Edits to a minibinder against a DMP19 domain protein

The target was the DNA mimic protein DMP19 C-terminal domain-containing protein from Fimbriiglobus ruber.

Target sequence: MLSVAEFDAIPADDEYPIDGYYETLIDRNERITHEVYEQPERLKELTAGQRMLIQLGTFDSQVKNGGVTQFFWNCTEHIFDVADWIEQLTLPELQANYDRALEALVGKKDRWLELRAEWIQGRDNPNWVSFRQTYELLELGWFDKTYFDKHGYNERQEWVQQSRGFHHTLLTRLAGYVCVHRTEFVTE

Starting binder sequence: MRVYLNALPPEPDPDSPDGRRYRVRYAVADEDGDGLYEVERVVDSLREALRLAREAADRSDAVLVAVL

All structures and effects on binding described here were computed, and none was measured in an experiment.

The first mutant, L5Y+R47K+V65L, was predicted to bind far more weakly than the starting design, which served as the baseline. Binder L5 had rested against target F80, and binder V65 against target P40. R47, on the binder's helix, had formed salt bridges with target D84, E87 and D99 and a hydrogen bond to the backbone of A83. Lysine keeps the charge but lacks arginine's broad array of hydrogen-bond donors. That may have mattered, although the mutant had no reliable placement on the target and no edit could be singled out.

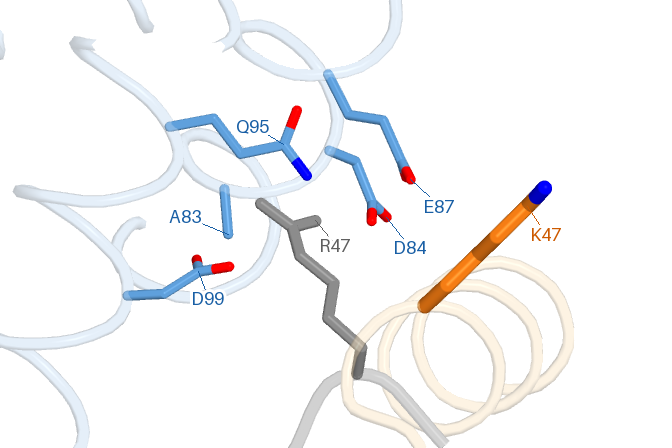
R47K overlaid on the baseline pose, with the old side chain in gray, the new one in orange, and target A83, D84, E87, Q95 and D99 in blue. Each close-up shows one of several predicted models, with close polar atoms joined by dashes; the description keeps to bonds found in a majority of the models.

N6Q+E31R+L68Y was far inferior by the score. In the baseline, binder N6 hydrogen-bonded to target K109, and the binder's terminal L68 nestled among target T76, L105, K109 and W112. Binder E31 lay near the like-charged target E41, so reversing its charge might have helped, but any benefit was hidden in a mutant that could not be docked with confidence.

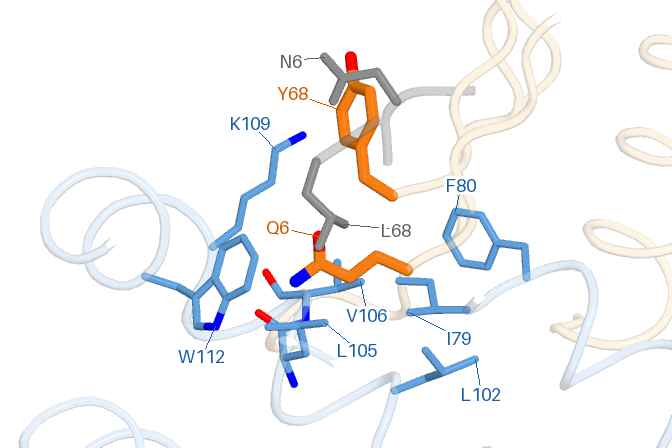
L68Y and N6Q overlaid on the baseline pose, with target residues including L105, K109 and W112.

L46V+A62L+L68F was predicted to diminish binding greatly. It shortened binder L46, which had lain against target L102, E103 and V106, enlarged a loop residue near target K44, and put a ring in place of the terminal leucine. Altered shape was a plausible cause, but the modeled complex was too uncertain to show it.

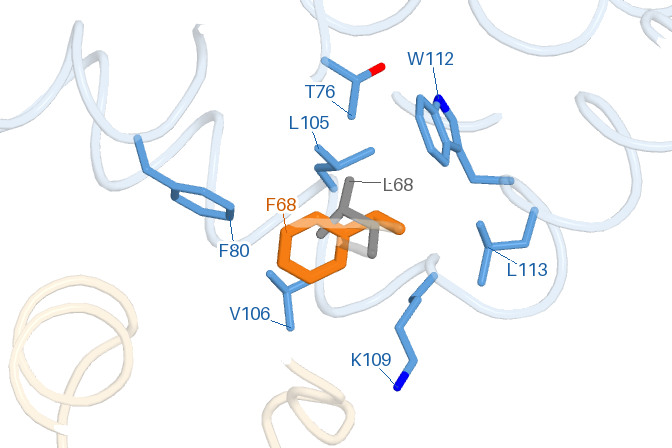
L68F among target T76, F80, L105, K109 and W112.

With A53G alone, the design was predicted to bind much more weakly. This residue of the binder's helix had no persistent contact with the target, yet the mutant lost its well-defined binding mode. The contacts did not explain the result.

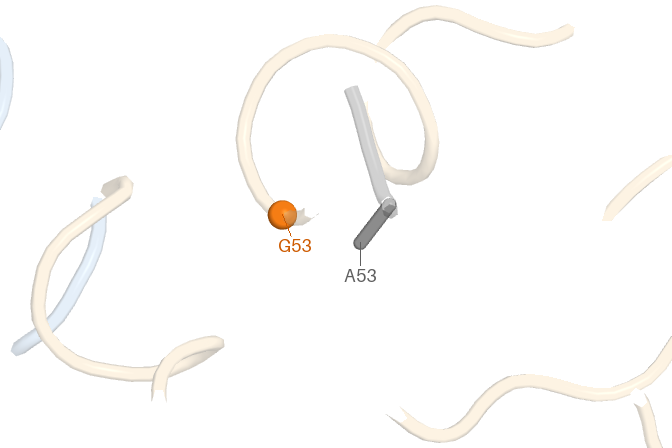
A53G overlaid on the baseline pose, with no target residue near enough to be drawn.

R2G was predicted to diminish binding sharply. R2, on the binder's first strand, had made a salt bridge with target E41, and without it no dependable complex emerged. Glycine removes the charge and is also a poor strand former, so either effect could have contributed.

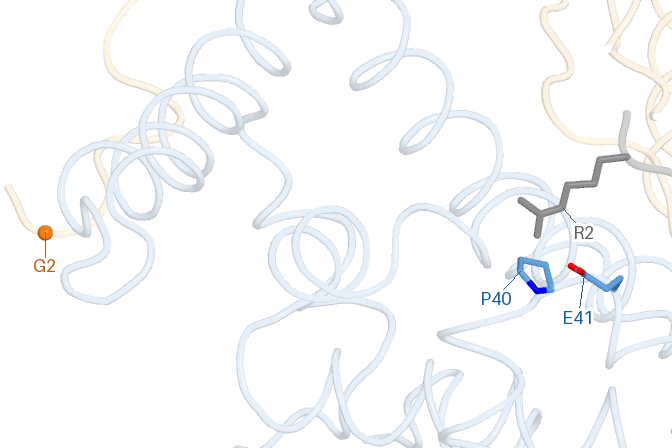
R2G overlaid on the baseline pose beside target P40 and E41.

The mutant R2Y+L5V+A62G was inferior by the score. It too gave up the charge that paired with target E41, while shortening the side chain on target F80 and trimming the loop residue near target K44. Its position on the target was uncertain, and the three effects could not be separated.

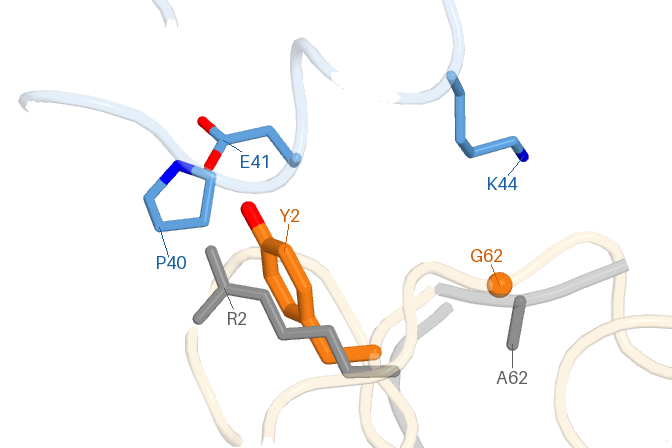
R2Y and A62G with target P40, E41 and K44.

For P10Q+R54N+V65P, the prediction was much weaker binding. Binder R54 had formed salt bridges with target D81 and D84, which a short, neutral asparagine cannot do. Proline at binder position 65 also removed a backbone hydrogen-bond donor from the fourth strand, whereas binder P10 had only grazed target G107. No trustworthy arrangement was available to distinguish these possible causes.

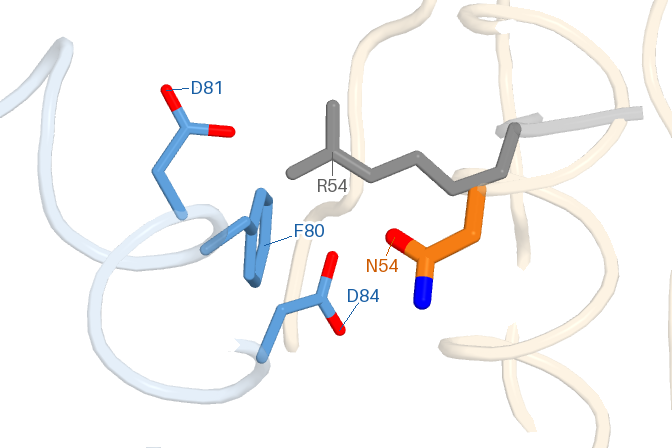
R54N overlaid on the baseline pose near target F80, D81 and D84.

R20K was predicted to boost binding and became the baseline. The lysine, in a binder loop, kept the arginine's salt bridge with target E103. The gains appeared elsewhere: binder P9 met target K109, binder V65 met target E77, and binder A66 formed a backbone-to-backbone hydrogen bond with that same E77. This suggested a subtly better seating of the whole binder, although how lysine would bring it about was unclear.

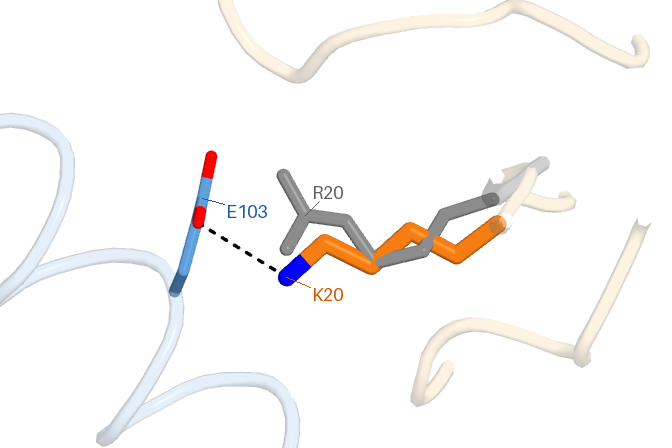
R20K beside target E103.

L8H, made on this new baseline, was far inferior by the score. The leucine, in a binder loop, had only brushed target V106 and K109, yet the mutant could not be placed reliably. Such light contacts did not account for so large a loss.

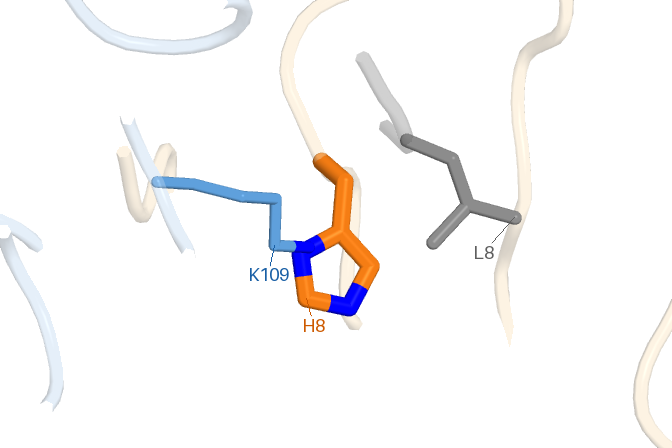
L8H overlaid on the baseline pose near target K109.

A7I+G35V+Y37E was predicted to bind far more tightly, and all three edits were carried forward. On the binder's first strand, I7 kept alanine's contact with target V106 and its backbone hydrogen bond to target K109, and it also reached target F80. Binder positions 35 and 37 had no steady contact before or after. Relative to the R20K baseline, binder R47 picked up the salt bridge to target D84 seen in the starting design, and binder E31 no longer sat against the like-charged target E41. Extra hydrophobic packing by I7 was the most direct explanation, but no mutant isolated it.

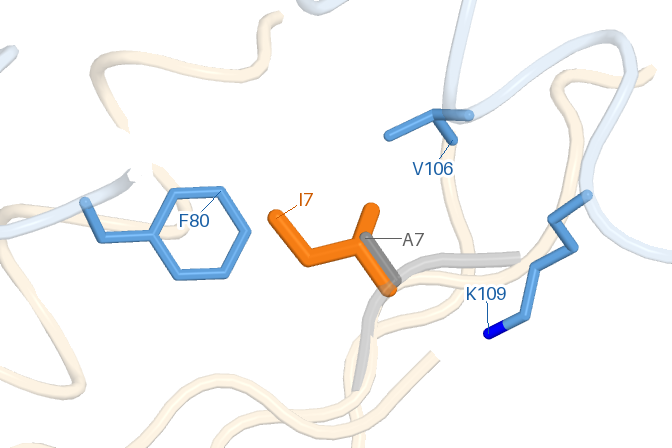
A7I with target F80, V106 and K109.

L50N+R54L+V63I was predicted to diminish binding severely. Binder N50 still touched target F80 and added a hydrogen bond to its backbone, but it put a polar group where leucine had covered an aromatic residue. Binder L54 lay against target D84 without the former salt bridges to D81 and D84, and binder I63 lost valine's contacts with target P40, E41 and K44. Binder P9 and R47 also parted from target G107 and A83, respectively. The new hydrogen bond apparently could not offset these losses.

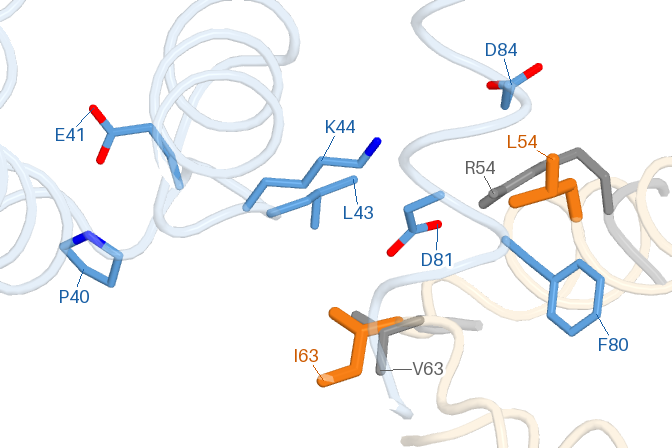
V63I and R54L with target residues including P40, E41, K44, D81 and D84.

S60H left predicted binding essentially unchanged and was not kept. Neither serine nor histidine at this position in the binder's helix made lasting contact with the target, consistent with a site outside the interface.

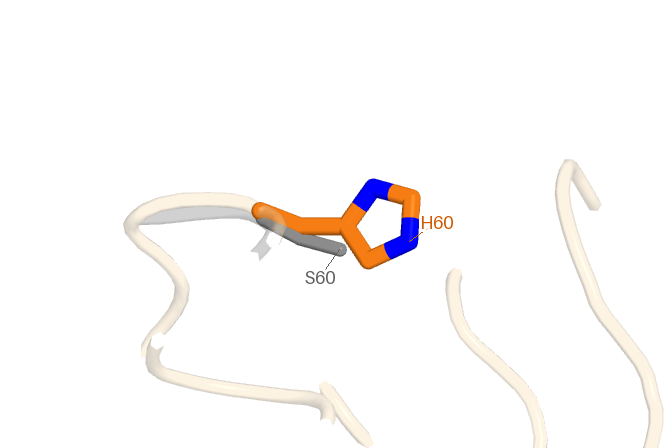
S60H, with no target residue close enough to appear.

R2E+L5I+Y22E scored as far inferior to the baseline. It replaced the binder's salt-bridge partner for target E41 with a like charge, and introduced another acid where binder Y22 had lightly touched target E103 and V106. Repulsion was a reasonable inference, but the side chain on target F80 changed too, and the mutant had no well-defined binding mode.

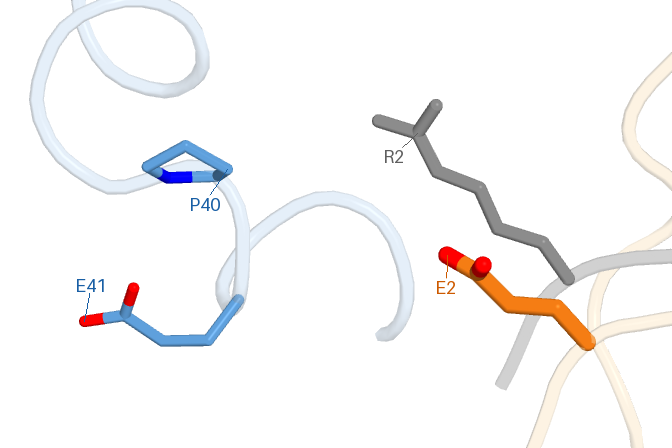
R2E near target P40 and E41.

Y22F+R47G+L64Y was predicted to bind much more weakly. Glycine erased the binder side chain that had bridged target D84, E87 and D99, a likely source of the loss. However, binder position 22 also lost its hydroxyl, and position 64 gained bulk near target E77, F80 and D81. The model gave no convincing complex in which to weigh these changes.

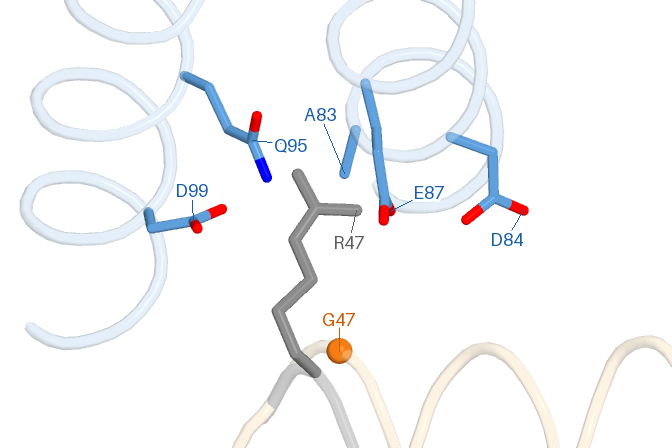
R47G with target A83, D84, E87, Q95 and D99.

The single edit L68K was predicted to diminish binding greatly. The binder's last leucine had packed against target T76, L105 and W112, whereas lysine only skimmed target K109 and L113. The contacts gained with R20K also vanished, including the backbone hydrogen bond between binder A66 and target E77. This largely hydrophobic patch appeared ill suited to a charged side chain.

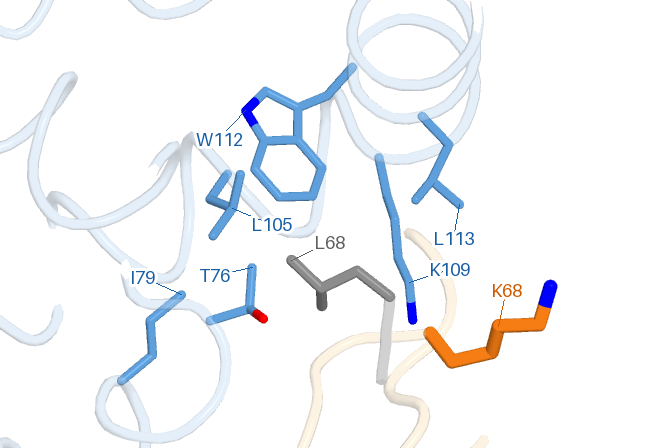
L68K among target T76, L105, K109, W112 and L113.

A66M was much inferior by the score. Alanine, on the binder's fourth strand, had fitted against target E77, I79 and F80. Methionine retained I79 and F80 but lost both the packing and the backbone hydrogen bond with E77. Binder V65 likewise left E77 and binder P9 left target G107, although binder L68 gained contact with target K109. The longer side chain probably held the two backbones apart.

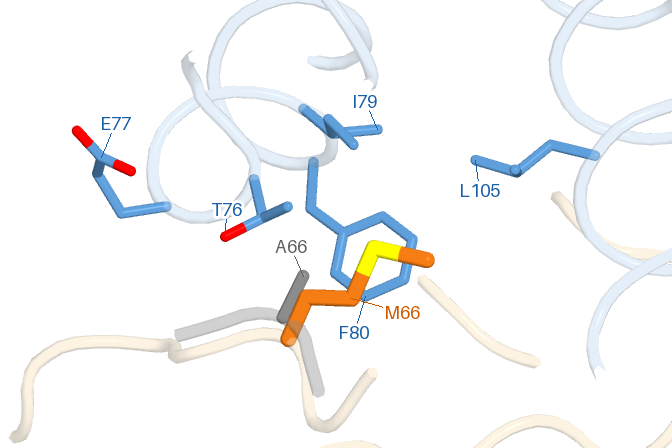
A66M with target T76, E77, I79, F80 and L105.

L8H+D18S+A53G was predicted to boost binding and became the baseline. Binder H8, like leucine before it, only brushed target V106 and K109, and binder positions 18 and 53 still had no steady contact. The contact gained was between binder L46 and target D99, which did little to explain the outcome. L8H and A53G had each been far inferior alone on earlier baselines, so their effects seemed to depend on context. Whether D18S, the intervening edits or the combination made the difference remained unresolved.

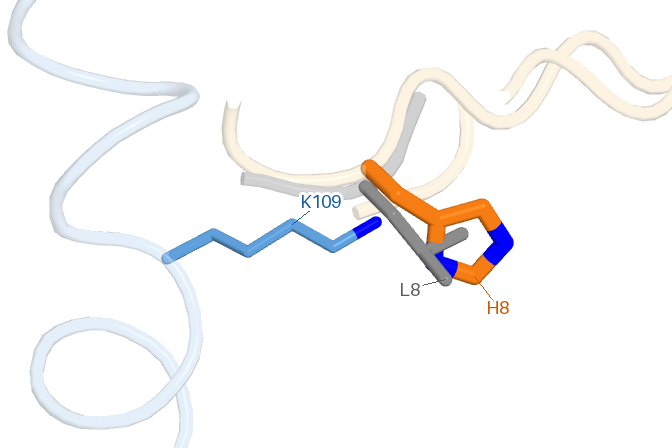
L8H beside target K109.

With I7F, the binder was predicted to bind far more weakly. Phenylalanine kept the contact with target F80 and the backbone hydrogen bond to target K109, but lost target V106. Binder L5 came away from F80 and binder P9 from K109, while binder L46 exchanged target D99 for V106. The ring was probably too bulky for a space that isoleucine filled without displacing its neighbors.

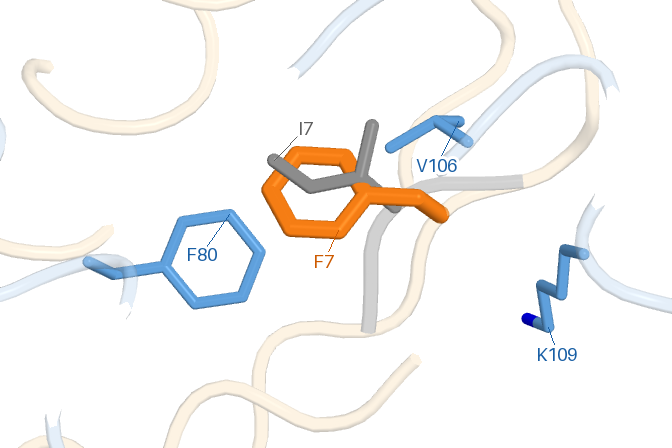
I7F with target F80, V106 and K109.

The best design overall carried A7I+L8H+D18S+R20K+G35V+Y37E+A53G. It had a confidently modeled interface and was predicted to bind far more tightly than the starting design.

Final binder sequence: MRVYLNIHPPEPDPDSPSGKRYRVRYAVADEDGDVLEEVERVVDSLREALRLGREAADRSDAVLVAVL

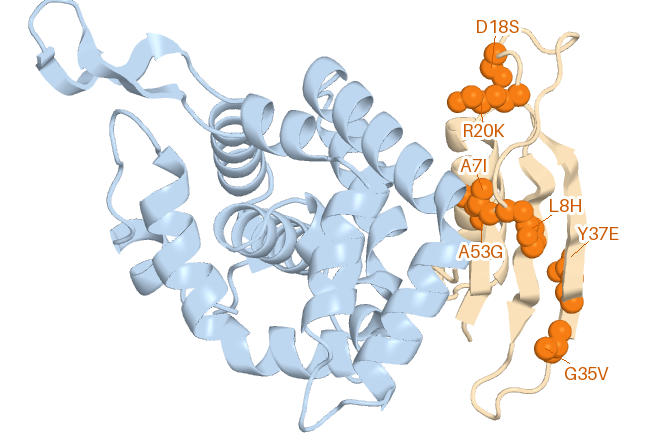
The whole final complex, with the target in pale blue, the binder in pale orange, and side chains that differ from the start as orange spheres.

Against this target, the predictions favored hydrophobic side chains of closely matched size. Binder L5, I7, L50 and A66 gathered around target F80, with isoleucine at position 7 also reaching target V106, and the small alanine at 66 allowing a backbone hydrogen bond to target E77. Binder L68 suited the patch at target L105 and W112, while binder V63 covered target P40 and binder L46 covered target L102.

Around this center, the predictions favored positive charges facing the target's acids: binder R2 with target E41, K20 with target E103, R47 with target D84, E87 and D99, and R54 with target D81 and D84. Binder D61 paired with target K44, and binder N6 and Y22 hydrogen-bonded to target K109 and E103, respectively. The clearest changes to avoid were glycine at binder position 2, phenylalanine at 7, methionine at 66 and lysine at 68. Replacing R47 or R54 was also disfavored, although that evidence came only from mutants with several edits.